# Side-chain recognition between a minibinder and Imm6

The target is the immunity protein Imm6 from Thermoactinomyces.

Target sequence: MGKWYQKVNMDAKAAYYLTLSEKISEPLDFGDDWDAVIRKSINLCWEWVEAKMHDSYAMYDGLTDEDEGFYVLSTLDGVFQDDLQAESAYWCLFFAVSYTLKQALIFENKEHHGPQELESVNDDSTYIQFMEEIKKTEGYQEEWSRRLKEHLLKNYPAGSDEQIKREELLALIV

Starting binder sequence: SLPKVNRFAKRNLEEVKEAAEKEGKTDFTIKRFQFLLFLVSVFFVLVNDSGDDSEEMQRVREEAEQMFKEIKEQLS

The predicted pose of the binder on its target:
């Protein structure tokens, strides 16, 4: 039938990626300068998911900051120093963060202002790219995805307004 | 502000183009071009939503359009 992520509400779609990427990132070291950036960016996205605390402009501005923005890591050659686990974890976070920003645009009814290419980040492309990348991480367990999917389908179905809580989801994948 | 965000994308595009010329289009550089395409697309959303018709914003918009064209050429 349809894909499972089309059967959950907007927040749950983003929360799925945020929960998994946060979990596989916990044991990893991104470097002293970047660990704080990573944590701030995860927190920014969760603040949007849980309470819509930021609008899409504020999220974009913070994530694209030239010096302290999350996306700076995508521009630095050799920044992960051959640590493939940190690199794969960053790309999982990259897809999760970018998807959340896209959802913020949709939530605000701003998507029609953008070009057709805004669709490069969508439900299907994000799921495919995220799942390919997270399977490269040693910390990832397939059971985590299964537990999250079941919980989100049951408690946050499409059309529902229930508030998602970060800590509730993280507790499912200990 | 939006003009500051445009400078990040501009610098990033030049760096990715240089990497692609040096190493060829690896999976990494292709991901970076795809990311920039999304980033510039979000920028267009925010500029268009702002309703700012100043000459400064028109120039910023034109720069973004040129970057968009260049990124699409790299991905084609």
């Amino acid at each position: 039938m349809g894909k499972w992520y089309q059967k959950v509400n907007m927040d749950a779609k983003a929360a799925y990626y945020l929960t998994l990427s946060e979990k596989i990132s916990e044991p990893l070291d991104f470097g002293d300068d970047w660990d704080a950036v990573i944590r701030k960016s995860i927190n920014l996205c969760w603040e949007w998911v849980e309470a819509k605390m930021h609008d899409s402009y504020a999220m974009y501005d913070g994530l694209t900051d030239e010096d302290e923005g999350f996306y700076v890591l995508s521009t630095l050659d050799g920044v992960f120093q051959d640590d493939l686990q940190a690199e794969s974890a960053y790309w999982c976070l990259f897809f999760a963060v970018s998807y959340t920003l896209k959802q913020a645009l949709i939530f605000e009814n701003k998507e029609h202002h953008g070009p057709q290419e805004l669709e490069s980040v969508n439900d299907d492309s994000t799921y495919i790219q995220f799942m390919e990348e997270i399977k490269k991480t040693e910390g990832y367990q397939e059971e985590w995805s299964r537990r999250l999917k079941e919980h989100l389908l049951k408690n946050y179905p499409a059309g529902s307004d229930e508030q998602i809580k970060r800590e509730e989801l993280l507790a499912l994948i200990v | 502000s939006l003009p500051k965000v445009n400078r990040f994308a501009k610098r990033n595009l030049e760096e990715v183009k240089e990497a692609a010329e040096k190493e060829g289009k690896t999976d990494f550089t292709i991901k970076r071009f795809q990311f920039l395409l999304f980033l510039v697309s979000v920028f267009f959303v925010l500029v268009n939503d702002s309703g700012d018709d100043s000459e400064e914003m028109q120039r910023v918009r034109e720069e973004a359009e040129q970057m968009f064209k260049e990124i699409k050429e790299q991905l084609s």

All structures and changes in binding described here are computed predictions, not laboratory measurements.

## 1. S1K

The S1K mutant ranks level with the starting binder, which remains the template. Binder S1 only grazes target Y57 and D61, and lysine keeps just a faint contact with Y57. The added charge finds no steady partner at this end of the chain.

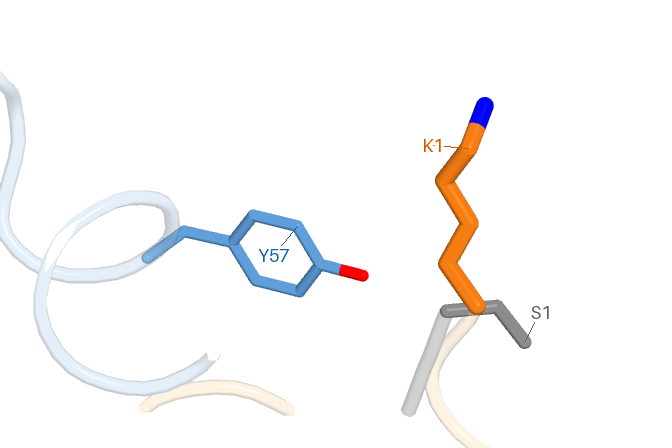
S1K beside target Y57, with the old side chain in gray, the new one in orange and the target in blue. In every panel, a dashed line is a polar contact in that particular model; only those that persist from model to model count as bonds in the text.

## 2. L2H/K4A

L2H/K4A is computed to be neutral and is not adopted. In binder helix 1, L2 rests against target Y57, whereas histidine makes a backbone hydrogen bond to that residue. Alanine gives up the salt bridge from K4 to target D65. Neither original side chain appears essential, although opposing effects could cancel.

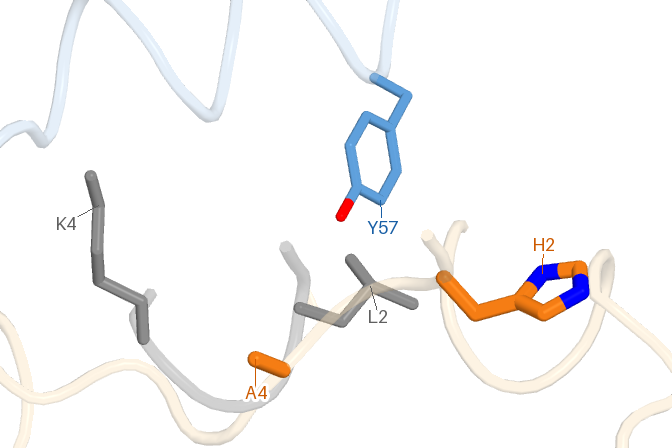
L2H/K4A near target Y57, with the old binder superimposed on the new pose.

## 3. F35A

F35A is expected to enhance affinity, and the mutant becomes the template. This helix 2 position touches target F94 with either side chain, so the contact does not require a ring. Elsewhere, binder R11 gains a hydrogen bond to the backbone of target E66. Phenylalanine may be too bulky here, with a methyl group letting the binder settle more comfortably.

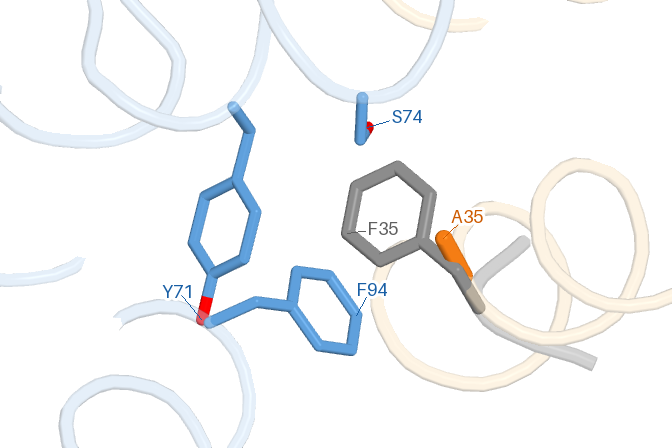
F35A with target Y71, S74 and F94.

## 4. L37I/S41N

The calculation disfavors L37I/S41N, and the template stands. In helix 2, L37 lies against target E117, but isoleucine makes no lasting contact. Asparagine keeps the contacts of S41 with target P115 and L118. Binder F68 and K72 also lose their packing against target P115 and E117, respectively, suggesting that the whole patch loosens. Neither mutation can be blamed individually.

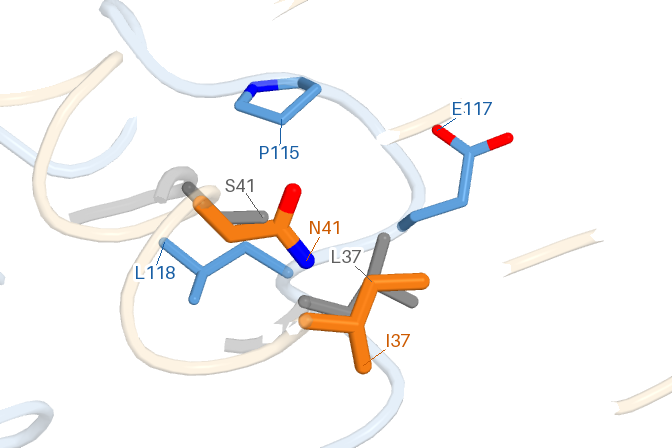
L37I/S41N beside target P115, E117 and L118.

## 5. L46K

L46K leaves predicted affinity about the same and is not retained. Like leucine, lysine at this helix 2 position lies against target Y57 and Y60, and it adds a salt bridge to target D61. Meanwhile, the bridge from binder R7 to target E66 disappears, so gains and losses may balance.

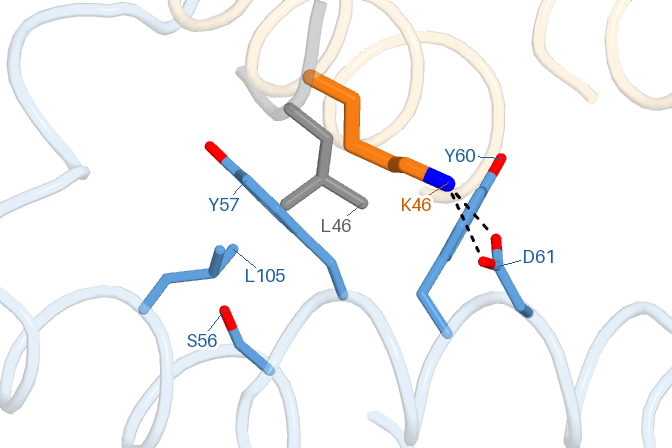
L46K with nearby target residues, including Y57, Y60 and D61.

## 6. V16N/V42L

V16N/V42L ranks lower than the template and is set aside. Position 16, in helix 1, has no stable target contact before or after. In helix 2, V42 meets target Y60, L101 and L105; leucine additionally reaches L118, while binder F38 loses touch with target L101. Crowding is plausible, but asparagine is a poor helix former and could also contribute.

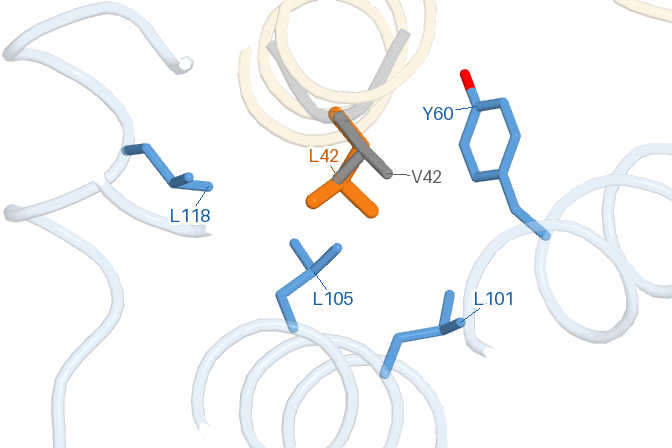
V42L among target Y60, L101, L105 and L118.

## 7. F68L

F68L is computed to be favorable and joins F35A in the template. From helix 3, both side chains contact target P115 and E117. The differences lie farther away: binder D27 gains a salt bridge with target K136, though it also nears the like-charged E133, and binder N12 shifts from target T75 to Y71. The smaller side chain may let the binder reseat itself, but the local contacts do not explain the gain.

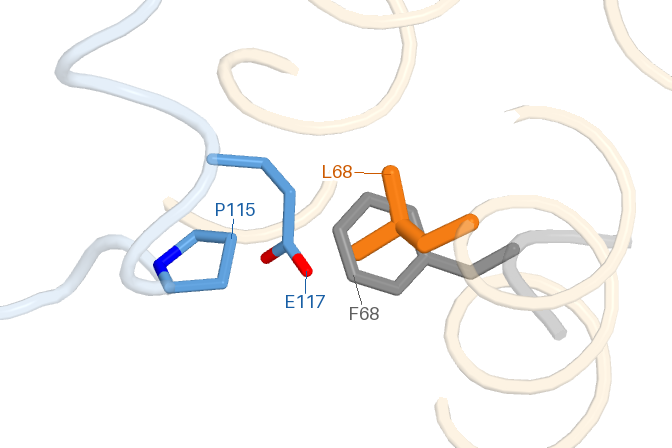
F68L beside target P115 and E117.

## 8. R32Y/V42I

R32Y/V42I is expected to reduce affinity sharply, so neither helix 2 mutation is kept. Binder R32 lies along target S74, T75 and W91 and makes a backbone hydrogen bond to Y71. Tyrosine instead touches target L73 and hydrogen-bonds to the backbone of L73 and S74. Isoleucine at position 42 trades target L101 for L118, and the bridge from binder D27 to target K136 breaks. Either the rigid ring or the enlarged aliphatic group could displace the helix.

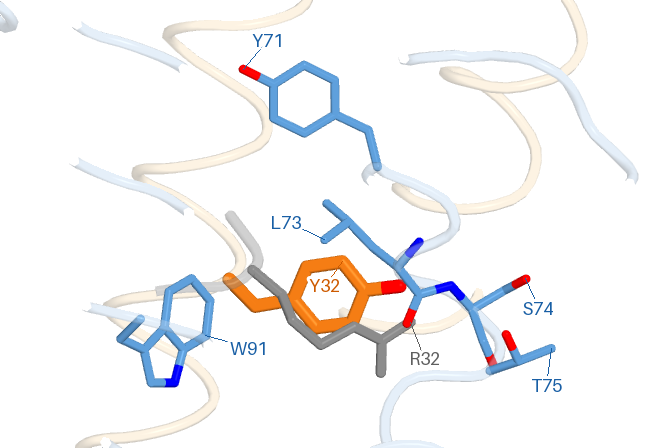
R32Y with target Y71, L73, S74, T75 and W91.

## 9. F44L

The calculation is indifferent to F44L, and the template is unchanged. Leucine preserves the contact between this helix 2 position and target P115. A nonpolar surface seems sufficient against the proline ring, whether aromatic or not.

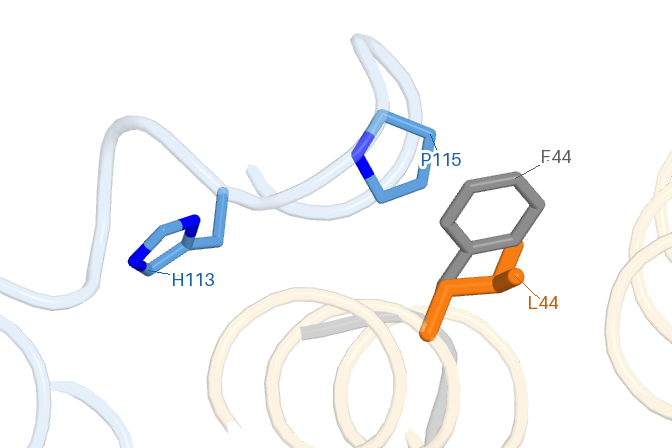
F44L near target H113 and P115.

## 10. L39V

L39V ranks alongside the template and is not carried forward. In the middle of helix 2, L39 touches target Y60, L63, T64, Y71 and F94. The shorter valine no longer reaches L63 or F94 but keeps the rest, including a backbone hydrogen bond to Y60. Binder F38 now contacts target L63, which may compensate.

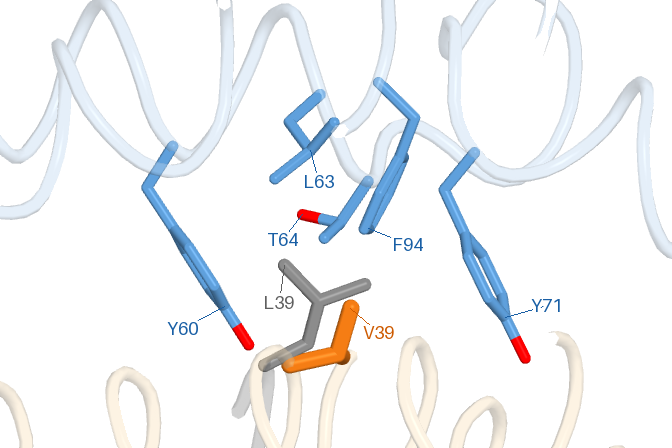
L39V among target Y60, L63, T64, Y71 and F94.

## 11. V42L

On its own, V42L is strongly disfavored by the calculation and is discarded. Leucine again adds target L118 to the contacts that valine makes with Y60, L101 and L105. Far along the same helix, binder F28 parts from target S74 and F80. A likely reading is that valine already fills this hydrophobic site and an extra carbon levers the helix out of position. That fits both earlier mutants carrying leucine or isoleucine here.

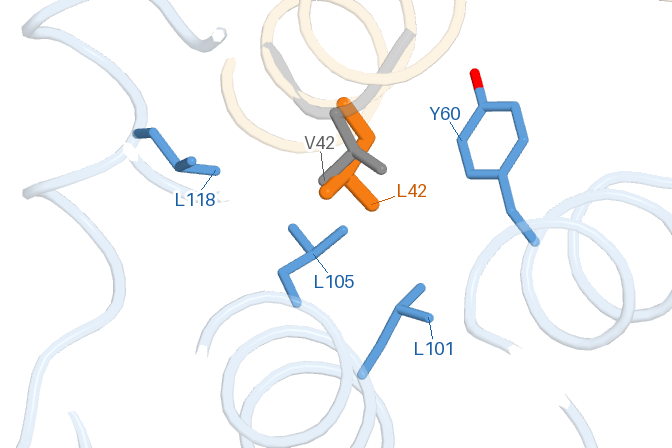
V42L as a single mutation, with target Y60, L101, L105 and L118.

## 12. F38L/S41W

F38L/S41W, both in helix 2, is computed to be unfavorable and is dropped. Binder F38 spans target S98, L101, K102, L118 and V121; leucine retains only S98 and V121 while picking up Y71. Tryptophan reaches farther than S41, adding target K102, G114 and E119 and a hydrogen bond to the P115 backbone, but losing E117. The cost could come from an underfilled site at position 38, excess bulk at 41, or both.

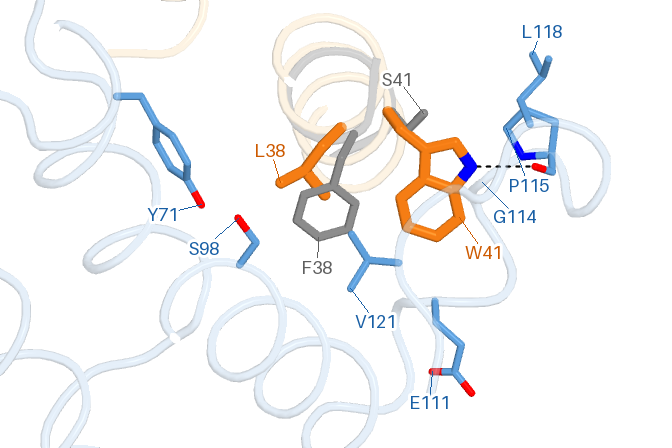
F38L/S41W with target residues including Y71, S98, P115, L118 and V121.

## 13. L39I

No appreciable change in affinity is expected from L39I, and the template keeps leucine. Like valine, isoleucine loses target L63 and F94 while holding Y60, T64 and Y71. The contacts shared by all three aliphatic side chains appear to be enough.

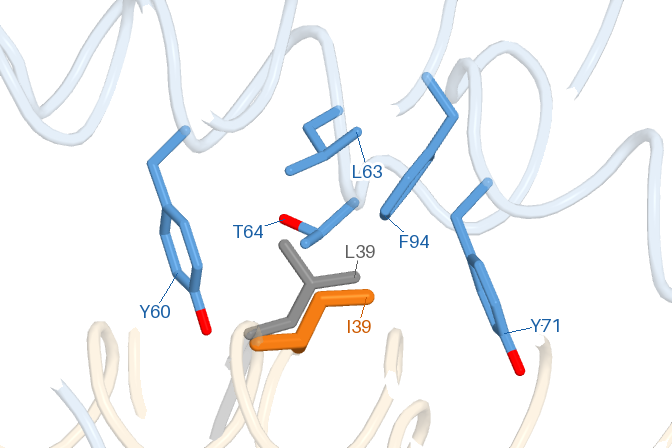
L39I among target Y60, L63, T64, Y71 and F94.

## 14. A9L/F43L

A9L/F43L is favored by the calculation and becomes the template. In helix 1, A9 has no steady contact with the target, whereas leucine brushes Y60. In helix 2, F43 only skims that tyrosine, while L43 makes a backbone hydrogen bond to it. Binder V5 also gains contact with target T64, and binder S41 hydrogen-bonds to the backbone of target L118. Enlarging one side chain while shrinking the other may improve the fit around Y60, but their contributions cannot be separated.

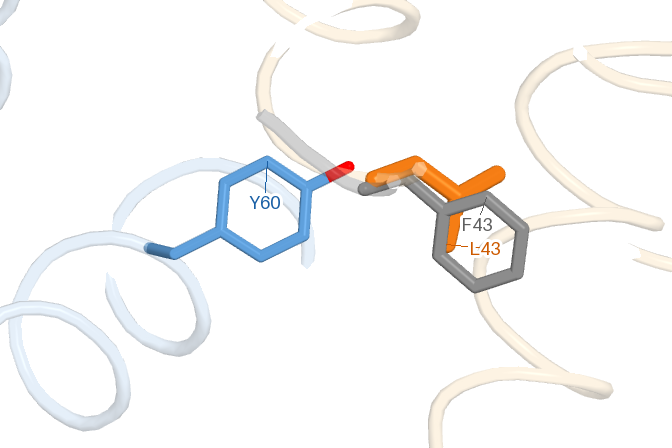
F43L beside target Y60.

## 15. R32L/D49Q

R32L/D49Q is computed to be neutral, leaving the template as it is. Early in helix 2, leucine keeps the contact of R32 with target W91 and exchanges T75 for L73. At the other end, glutamine stays against target K110 and H113 but lacks the salt bridge from D49 to K110. Neither charge seems indispensable, at least when both are removed together.

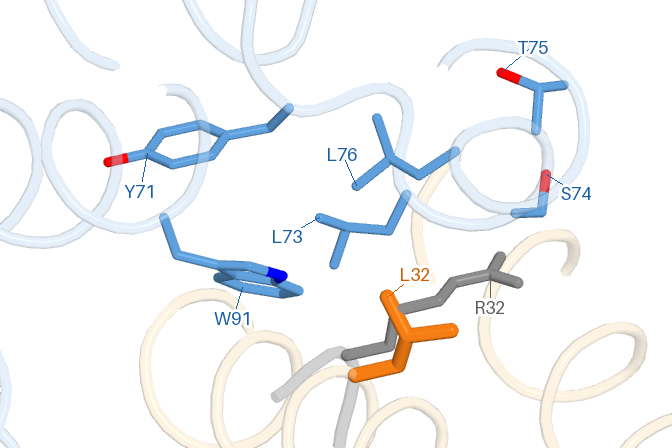
R32L with target residues including L73, T75 and W91.

## The resulting design and what Imm6 asks of a binder

The best design is the mutant from trial 14, which carries A9L/F35A/F43L/F68L. It ranks far higher than the starting binder, and its interface is predicted with confidence.

Final binder sequence: SLPKVNRFLKRNLEEVKEAAEKEGKTDFTIKRFQALLFLVSVLFVLVNDSGDDSEEMQRVREEAEQMLKEIKEQLS

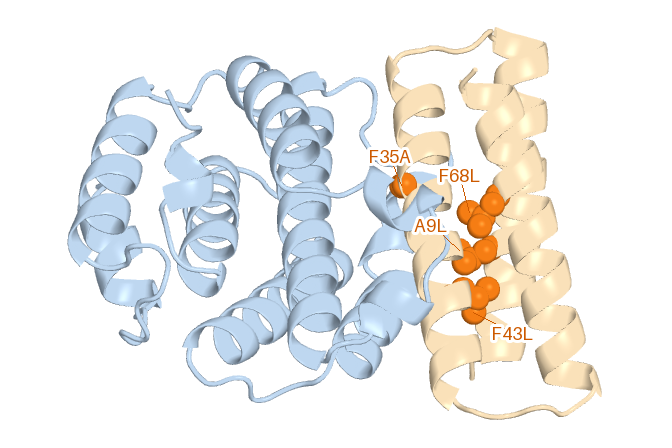
The final complex, with the target in pale blue, the binder in pale orange and the side chains that differ from the start as orange spheres.

The predictions favor a largely hydrophobic interface carried by binder helix 2. F28 and A35 face the region around target W91, F38 and V42 share the surface around target L101, and L39, L43 and L46 meet target Y60. Helix 1 supports one flank through V5, F8 and N12, while binder F44 and L68 cover target P115 on the other.

Side chains of modest size are favored at several positions: alanine at 35, valine at 42, leucine at 68, and leucines at 9 and 43 as a pair. Position 39 accepts leucine, isoleucine or valine, and position 44 accepts leucine or phenylalanine. Mutants that add or remove peripheral salt bridges at positions 4, 46 and 49 show little change in predicted affinity.

The clearest thing to avoid is leucine at 42, even though it touches more of the target. The predictions also favor keeping L37, F38 and a small S41, and avoiding tyrosine at 32, although that evidence comes only from paired mutations. On this surface, the fit of a side chain appears to matter more than its reach.